# Varying an antibody against an Aquimarina CHRD protein

The starting design is an antibody Fv that sits on a largely acidic stretch of loop and helix in a CHRD domain-containing protein from Aquimarina. All structures and binding effects here are computed predictions, not experimental findings.

Target: MKNLILLLFTVVLFCSSCNNDDDNQTTIKEFTIEESNNSGISGSIFFTKSAASLSDDIFIISVQLTGAELEASYTANIYNNSLSNGGDIAFPLDNFYNLGNSNLMVSSTTHHSSNQIIIEDEVLNYQELIGFDGHIKIFNEDDPSIVVAEGNIGSNAP

Starting design: VH: QVQLVQSGAEVKKPGASVKVSCKASGYNFLSGGMHWVRQAPGQGLEWMGRILPKGGGTKYAPRLQDRVTMTRDTSTSTVYMELSSLRSEDTAVYYCARPNSKTQFYWGQGTTVTVSS VL: DVVMTQSPLSLPVTLGQPASISCKSSQSLFHENSLKLFNWFQQRPGQSPRRLIYEASNRASGVPDRFSGSGSGTDFTLKISRVEAEDVGVYYCMQLSQKPNTFGQGTRLEIK

A model of the two together, with the target as the first chain:
Amino acid sequence: MKNLILLLFTVVLFCSSCNNDDDNQTTIKEFTIEESNNSGISGSIFFTKSAASLSDDIFIISVQLTGAELEASYTANIYNNSLSNGGDIAFPLDNFYNLGNSNLMVSSTTHHSSNQIIIEDEVLNYQELIGFDGHIKIFNEDDPSIVVAEGNIGSNAP
Amino acid sequence: QVQLVQSGAEVKKPGASVKVSCKASGYNFLSGGMHWVRQAPGQGLEWMGRILPKGGGTKYAPRLQDRVTMTRDTSTSTVYMELSSLRSEDTAVYYCARPNSKTQFYWGQGTTVTVSS
Amino acid sequence: DVVMTQSPLSLPVTLGQPASISCKSSQSLFHENSLKLFNWFQQRPGQSPRRLIYEASNRASGVPDRFSGSGSGTDFTLKISRVEAEDVGVYYCMQLSQKPNTFGQGTRLEIK
């Protein structure tokens, strides 16, 4: 399952312009992540679903940061509720890595039947996540008391 | 104490609709999902669907999706299940249920719906 | 839909003897040993169901230690080490990972 999902997503990404008659489409929902505490770090979180998968249960959550230090380690979590209301961690995101020789730091995770998003004992699918009442915060692991970037997601985003 | 208290028994004619309520207390109503499960006389349990009280998102069993509607009222901590175009095979006890791995999986007391001509 | 098939459907047991109930899923929609949303329920006569086992093998609060669950992939088992009179009822397996969520047909446990 995981390898098949990766293969399908990779094929869509590389071949999206190769076959104009292909009915497969990638759906992407983006939420902005804004600089906090003068960090110079900003970016976006993406919720990506391949149209080749007819299921809302197979999708990718990815975060791309610009202005981040390439040697630094970053963590990110999704939290319940808006930034202004605050809330507990809903689920963590995967560790960040540098994408090639760029200034881009990326976290990316494929979700499927063996790696589901479970919030309070409910499995959430793509549609439920892009409307989730939550926010994201990003930290540098060297100083986890300081939020370097944050943003509302789902129902809380403008 | 967590409690799920359902509305009383209903007798309906074929073709009518029924709306069953489930009032939750003793926990954060917006936490987790509320499920509906029915049990025809002498039969097993059938999952009907669930609603997320936070946001109102629903998922229904495909066999019922054209006839079932789930809603909630956050001001009264109540979920509702409405089943339309009733048939005699819809005669059952209807339960609301709330999963929670940290405590218990709570069930309402059940609401008997009888569909007879 | 994932079909959950229980065996046996009727289980007469002598008091104090062990009992075993099988549940098999129709699809390998769960990877190996990571079933977080697989449950066993007990329904005593005239009562609402109650959960016995969560995450395939964890005993719910207040459930006696004579109950145990095991299994992975498509094959799951509920065991009662020594059946007592209070164990009479119908036992259901349930999966909550795939929508629609589905129950097994039920296993009626009776005392001989």
């Amino acid at each position: 399952m995981k390898n098949l999902i990766l293969l399908l997503f990779t094929v869509v990404l590389f071949c999206s312009s190769c076959n104009n008659d292909d009915d497969n489409q990638t759906t992407i929902k983006e939420f902005t992540i804004e600089e906090s505490n003068n960090s110079g770090i900003s970016g976006s979180i993406f919720f990506t679903k391949s149209a080749a998968s007819l299921s809302d249960d197979i999708f990718i959550i990815s975060v791309q940061l610009t202005g981040a230090e390439l040697e630094a380690s970053y963590t990110a979590n999704i939290y319940n509720n808006s930034l202004s209301n605050g809330g507990d961690i809903a689920f963590p995101l995967d560790n960040f890595y540098n994408l090639g020789n760029s200034n881009l730091m990326v976290s990316s995770t494929t979700h499927h039947s063996s790696n589901q998003i479970i919030i309070e004992d409910e499995v959430l699918n793509y549609q439920e996540l892009i409307g989730f009442d939550g926010h994201i915060k990003i930290f540098n692991e060297d100083d986890p008391s300081i939020v370097v970037a944050e943003g509302n997601i789902g129902s809380n985003a403008p | 104490q967590v409690q799920l208290v359902q509305s009383g028994a209903e007798v309906k004619k074929p073709g009518a609709s029924v709306k069953v309520s489930c009032k939750a207390s003793g926990y954060n109503f917006l936490s987790g999902g509320m499920h509906w499960v029915r049990q025809a006389p002498g039969q097993g349990l059938e999952w009907m669907g669930r609603i997320l009280p936070k946001g109102g998102g629903t998922k229904y069993a495909p066999r019922l999706q054209d006839r079932v509607t789930m809603t909630r009222d956050t001001s009264t901590s109540t979920v509702y299940m409405e089943l339309s175009s009733l048939r005699s095979e819809d005669t059952a006890v209807y339960y609301c249920a709330r999963p929670n791995s940290k405590t218990q999986f709570y069930w309402g007391q059940g609401t008997t719906v009888t569909v007879s001509s | 839909d994932v079909v959950m098939t229980q065996s046996p459907l009727s289980l007469p047991v002598t008091l104090g003897q062990p009992a075993s109930i099988s549940c098999k899923s129709s699809q390998s929609l769960f990877h190996e040993n990571s079933l977080k949303l697989f449950n066993w329920f007990q329904q005593r006569p005239g009562q609402s169901p109650r959960r016995l086992i969560y995450e395939a093998s964890n005993r719910a609060s207040g459930v006696p230690d004579r109950f145990s669950g095991s299994g992975s992939g498509t094959d799951f088992t509920l065991k009662i080490s020594r059946v007592e009179a209070e164990d009479v009822g119908v036992y259901y397996c349930m999966q909550l990972s795939q929508k629609p969520n589905t129950f097994g047909q039920g296993t009626r446990l009776e005392i001989k």

Binder residues carry H: for the heavy chain or L: for the light chain, and target residues have no prefix. Numbering is sequential along each chain.

In CDR-H1, H:S31 and H:G32 hydrogen-bond to E120, and H:H35 to E122. In CDR-H2, H:R50 forms salt bridges with E122 and E128, H:L52 rests against E122, and H:K54 pairs with D133. CDR-H3 reaches D121, while the light chain meets S114, Q116 and I118. Each mutant is built on the best design so far, called the template, and compared with it.

## 1. H:K54R and H:N100D

H:K54 hydrogen-bonds to N81 besides pairing with D133, and H:N100 in CDR-H3 only grazes D121. Put simply, H:K54R with H:N100D leaves predicted binding about where it was, and the template stays.

Arginine keeps both interactions and also lies against N80 and F132, while aspartate finds no lasting partner. One positive side chain apparently stands in for the other.

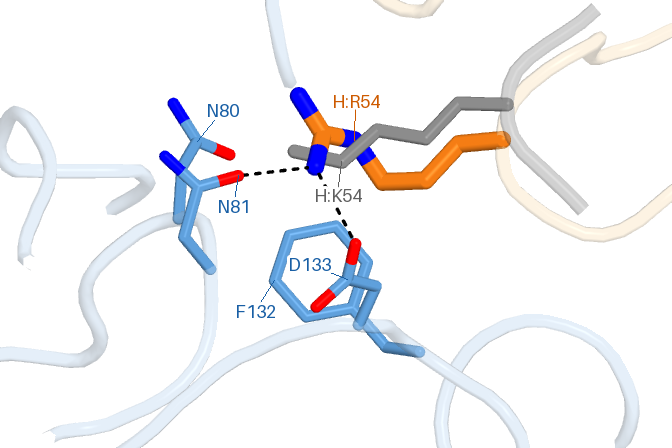
H:K54R with N80, N81, F132 and D133, showing the old side chain in gray, the new in orange and target residues in blue. Dashes in these pictures mark polar contacts in a single prediction; the text goes by what most predictions agree on, which may be fewer bonds.

## 2. H:N100L

H:N100L replaces the asparagine that brushes D121 with a hydrophobic side chain. This mutant is predicted to fall far short of the template and is dropped.

It has no reliable placement on the target. Such a faint original contact cannot explain the loss, though the loop may need a polar residue here.

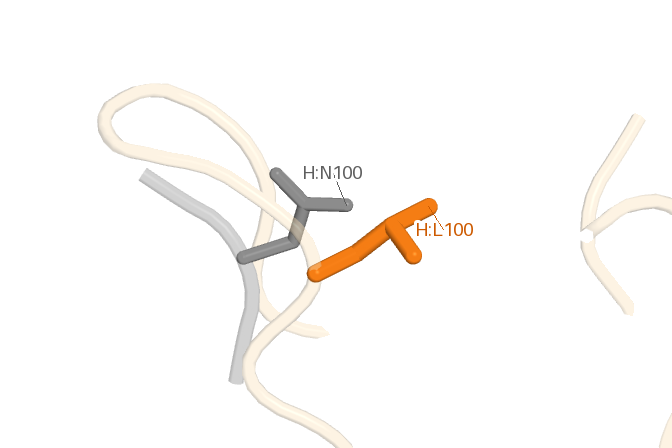
H:N100L, with the template laid onto the mutant's pose.

## 3. H:G57F

H:G57F adds an aromatic ring in CDR-H2, where glycine makes no consistent contact. Carrying it, the binder forms a stronger predicted interaction and becomes the template.

The ring lies against Q127, E128 and G131. It probably helps by covering a helical surface that glycine cannot reach.

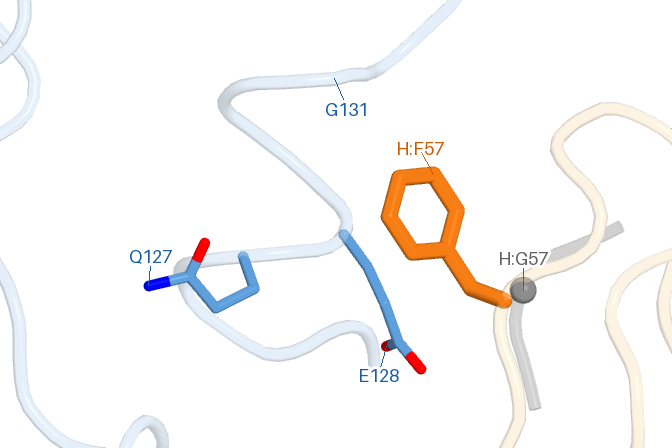
H:G57F with Q127, E128 and G131.

## 4. H:N100R, L:L96R and L:K99F

All three original residues make only glancing contacts: H:N100 with D121 and, in CDR-L3, L:L96 with V123 and L:K99 with E122 and V123. Together, the substitutions are expected to make the binder stick more tightly, and all enter the template.

L:R96 forms a salt bridge with E122 and hydrogen-bonds to the D121 backbone. H:R100 just skims E120 and D121, and L:F99 has no stable contact. Elsewhere, H:K54 gains a salt bridge to D133 relative to the previous template, and L:S97 loses a hydrogen bond to Q116. The new charge beside E122 is the likeliest contributor, but its effect is not isolated.

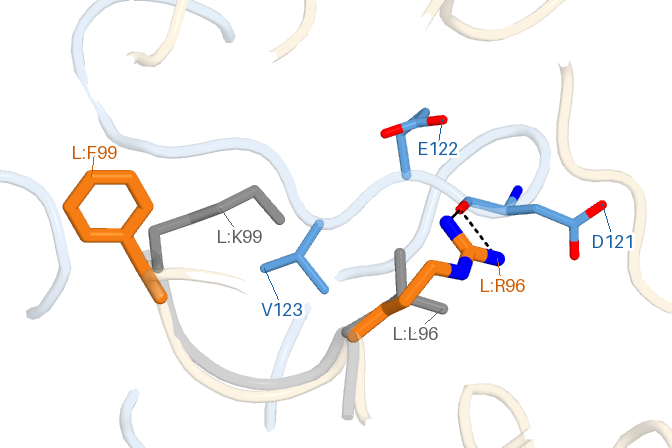
L:L96R and L:K99F with D121, E122 and V123.

## 5. H:G32E and H:L52Y

H:G32 bonds to E120 through its backbone, and H:L52 now nestles against E122, L124 and E128. The mutant carrying H:G32E and H:L52Y greatly underperforms the template in predicted binding and is set aside.

No dependable pose emerges. Glutamate may be repelled by E120, and tyrosine may be too bulky for the leucine's space. Either could be responsible.

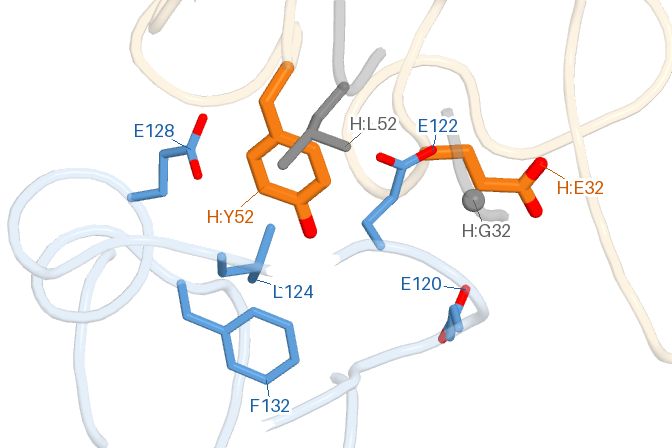
H:L52Y and H:G32E with E120, E122, L124, E128 and F132.

## 6. H:L52F and L:R96N

H:L52F puts a ring where leucine meets E122, L124 and E128, while L:R96N removes the arginine that holds E122 and the D121 backbone. With both, the modelled interaction is far weaker than the template's, so neither is kept.

The binder's position becomes uncertain. Crowding on the heavy-chain side of E122 and a lost charge on its light-chain side are both plausible causes.

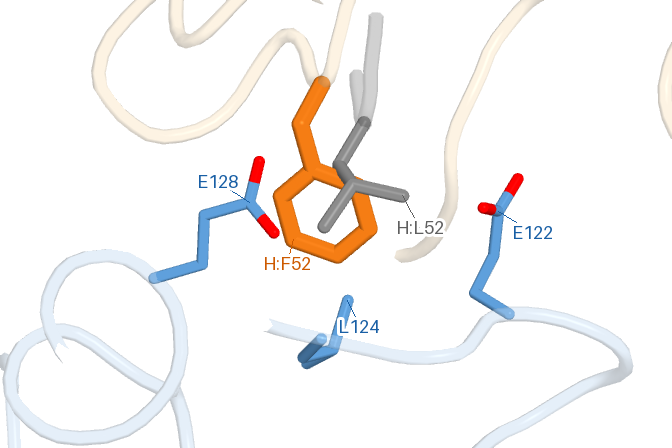
H:L52F with E122, L124 and E128.

## 7. H:R100N and L:R96K

H:R100N restores asparagine where arginine skims E120 and D121, and L:R96K changes the positive group facing D121 and E122. In short, the pair is predicted to tighten binding, and this mutant becomes the template.

Lysine keeps the E122 salt bridge and the bond to the D121 backbone, while H:N100 makes no persistent contact. The contacts do not explain the gain or show which substitution supplies it.

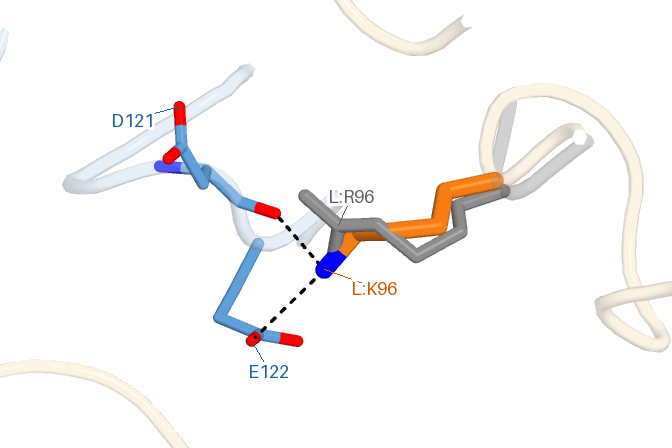
L:R96K with D121 and E122.

## 8. H:R50K and L:K96H

H:R50 bridges E122 and E128 and bonds to the V123 backbone, while L:K96 holds E122 and the D121 backbone. The binder with H:R50K and L:K96H is predicted to trail the template by a wide margin and is discarded.

It cannot be placed with confidence. Lysine keeps the charge but lacks arginine's broad, branched tip for engaging several partners, and histidine is short and mostly neutral. Both changes could loosen the hold on E122.

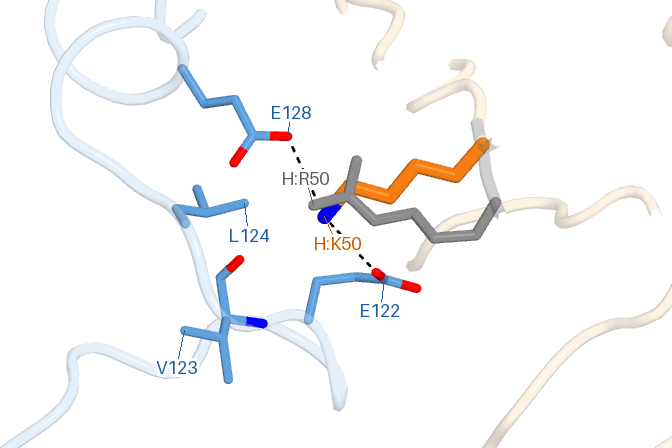
H:R50K with E122, V123, L124 and E128.

## 9. H:G55N

H:G55N adds a small polar side chain at a CDR-H2 position with no regular target partner. Carrying it, the binder forms a predicted interaction that roughly matches the template's, so the template stands.

Asparagine just reaches G131, while contacts of H:L52 with E128 and L:N33 with I118 drop away. The position seems to have room for asparagine but little to offer it.

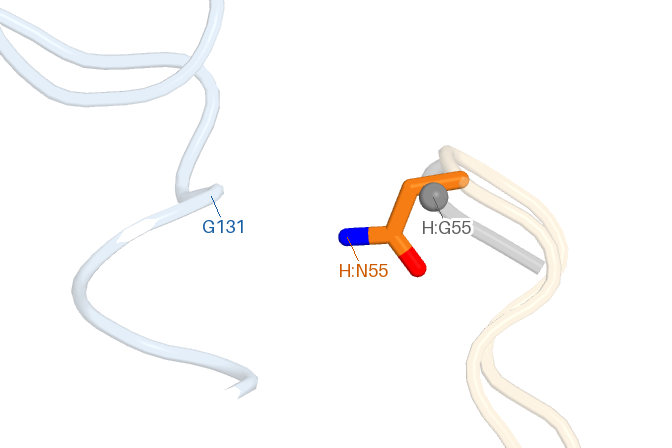
H:G55N with G131.

## 10. H:L52Y

H:L52Y now appears alone, replacing the leucine that lies against E122, L124 and E128. Put simply, it makes the modelled binder stick far less tightly, and leucine stays.

Tyrosine retains only the L124 contact. H:S31 and H:G32 lose their hydrogen bonds to E120, and H:K54 loses its bond to N81, although L:R51 gains a salt bridge with D121. The larger ring probably pushes the neighboring heavy-chain loops out of position, which could also account for mutant 5.

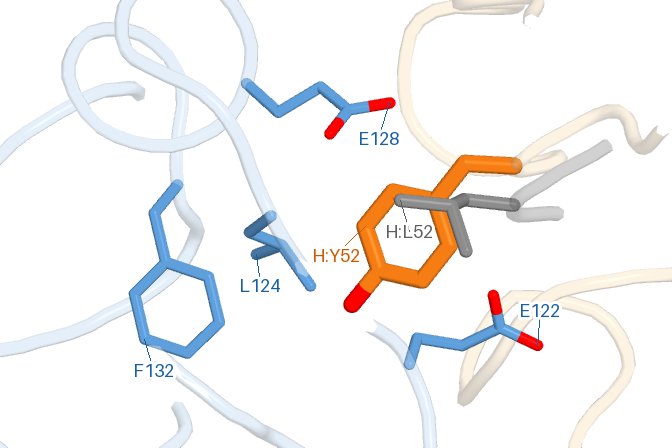
H:L52Y with E122, L124, E128 and F132.

## 11. H:S31E and H:L52I

H:S31 hydrogen-bonds to E120, and H:L52 touches E122, L124 and E128. The mutant carrying H:S31E and H:L52I about equals the template in predicted binding and does not replace it.

Isoleucine still meets E122 and L124, suggesting that a leucine-sized side chain fits. Glutamate lies against E120 despite their like charges. H:K54 gains a hydrogen bond to N80 and loses its D133 salt bridge. Both substitutions may be mild, or their effects may cancel.

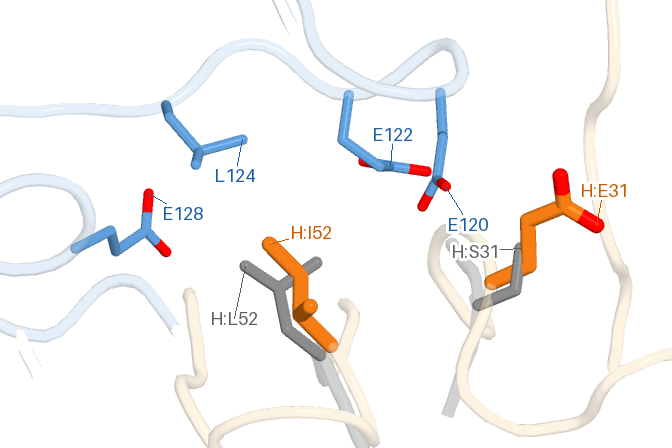
H:L52I and H:S31E with E120, E122, L124 and E128.

## 12. H:G33D and H:R50L

H:G33D puts an acid where glycine grazes E122, and H:R50L removes the arginine linking E122, V123 and E128. With these, the computed interaction is much weaker, and the template is unchanged.

There is no trustworthy pose to inspect. Adding a negative charge while removing a positive one probably turns attraction to E122 into repulsion.

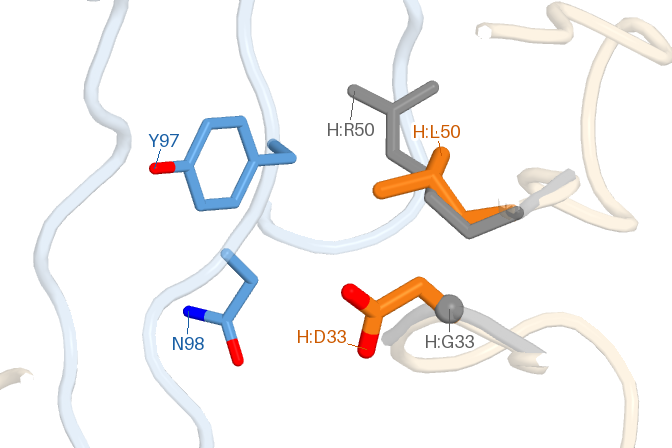
H:R50L and H:G33D with Y97 and N98, the template laid onto the mutant's pose.

## 13. H:G32N, H:R50Y and L:N33T

H:G32 bonds to E120, H:R50 engages E122, V123 and E128, and L:N33 in CDR-L1 leans on I118. The three substitutions are expected to loosen binding greatly, and none is carried forward.

The bound arrangement is unresolved. Tyrosine cannot replace arginine's salt bridges, making H:R50Y a natural suspect, but losing the flexible glycine or altering the I118 contact may also matter.

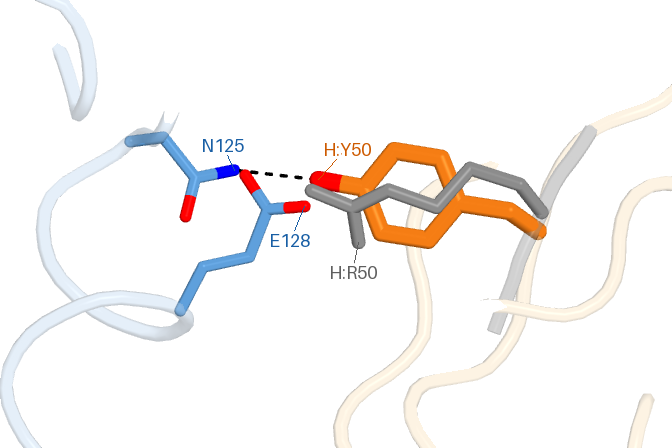
H:R50Y with N125 and E128, the template laid onto the mutant's pose.

## 14. H:S101G and L:K96R

In the template, H:S101 in CDR-H3 only brushes D121, while L:K96 binds that residue's backbone and pairs with E122. The binder with H:S101G and L:K96R is predicted to perform about as well as the template, which is retained.

Glycine makes a backbone hydrogen bond to D121. Arginine keeps the bond to the D121 backbone but forms its salt bridge with D121 instead of E122. Either long, positive side chain seems able to serve these adjacent acids.

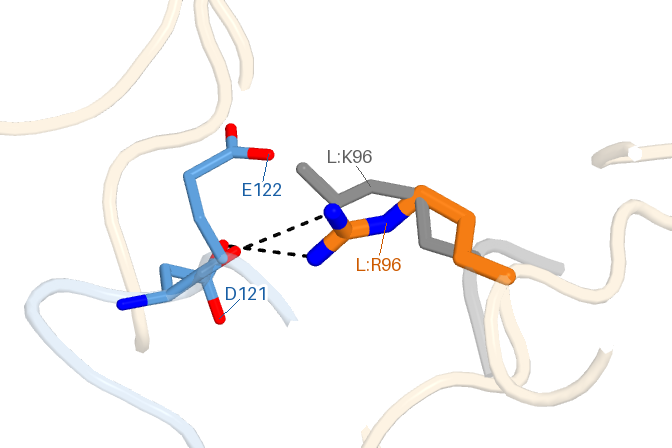
L:K96R with D121 and E122.

## 15. H:G33E and H:K54I

H:G33 sits at the edge of contact with E122, and H:K54 engages N81 and D133. Carrying H:G33E and H:K54I, the binder forms a far weaker predicted interaction than the template, and both are left out.

No convincing pose is found. Glutamate may crowd and repel E122, and isoleucine cannot pair with D133, but their shares of the loss cannot be separated.

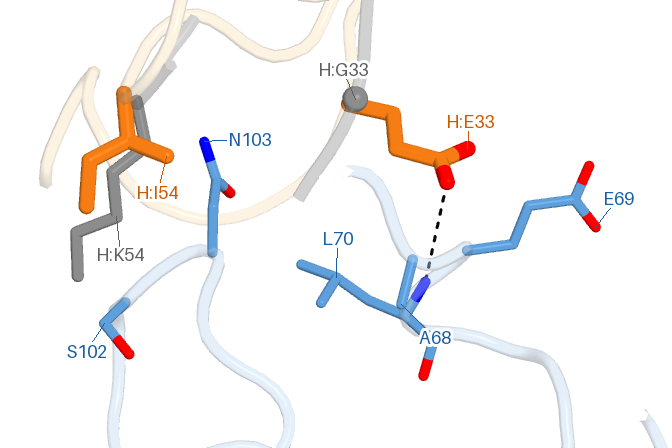
H:K54I and H:G33E with A68, E69, L70, S102 and N103, the template laid onto the mutant's pose.

## What this target wants

The best design of the series is mutant 7, which differs from the start by H:G57F, L:L96K and L:K99F. Its predicted binding is far better than the starting design's, and its interface is modelled with moderate confidence.

Final design: VH: QVQLVQSGAEVKKPGASVKVSCKASGYNFLSGGMHWVRQAPGQGLEWMGRILPKGGFTKYAPRLQDRVTMTRDTSTSTVYMELSSLRSEDTAVYYCARPNSKTQFYWGQGTTVTVSS VL: DVVMTQSPLSLPVTLGQPASISCKSSQSLFHENSLKLFNWFQQRPGQSPRRLIYEASNRASGVPDRFSGSGSGTDFTLKISRVEAEDVGVYYCMQKSQFPNTFGQGTRLEIK

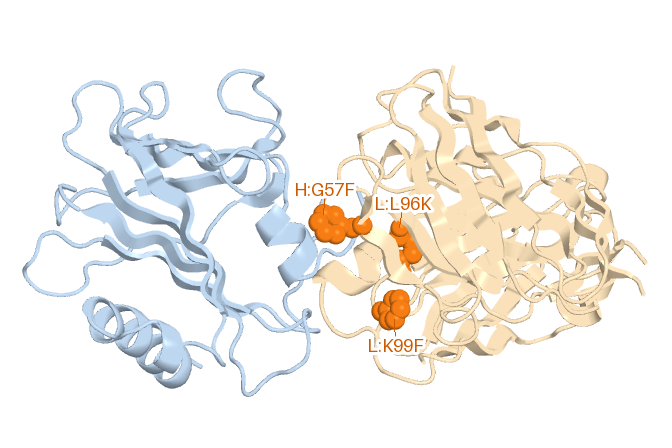
The final complex, with the target in pale blue, the binder in pale orange and the side chains of H:G57F, L:L96K and L:K99F as orange spheres.

The predictions favor surrounding E122 with positive charges and hydrogen-bond donors: H:R50, which also reaches E128, together with H:H35 and a lysine or arginine at L:96. Lysine or arginine at H:54 suits D133, while the H:G32 backbone holds E120.

For packing, they favor phenylalanine at H:57 against Q127, E128 and G131, the only gain traced to a single substitution. H:52 appears to need a medium aliphatic side chain such as leucine or isoleucine. L:F99 is carried along without evidence of a benefit of its own.

The predictions argue against tyrosine at H:52 and leucine at H:100, each very costly alone. With less certainty, since these changes come only in combinations, they also disfavor phenylalanine at H:52, replacing H:R50 or H:G32, placing an acid at H:33, and removing the positive charge at H:54 or L:96.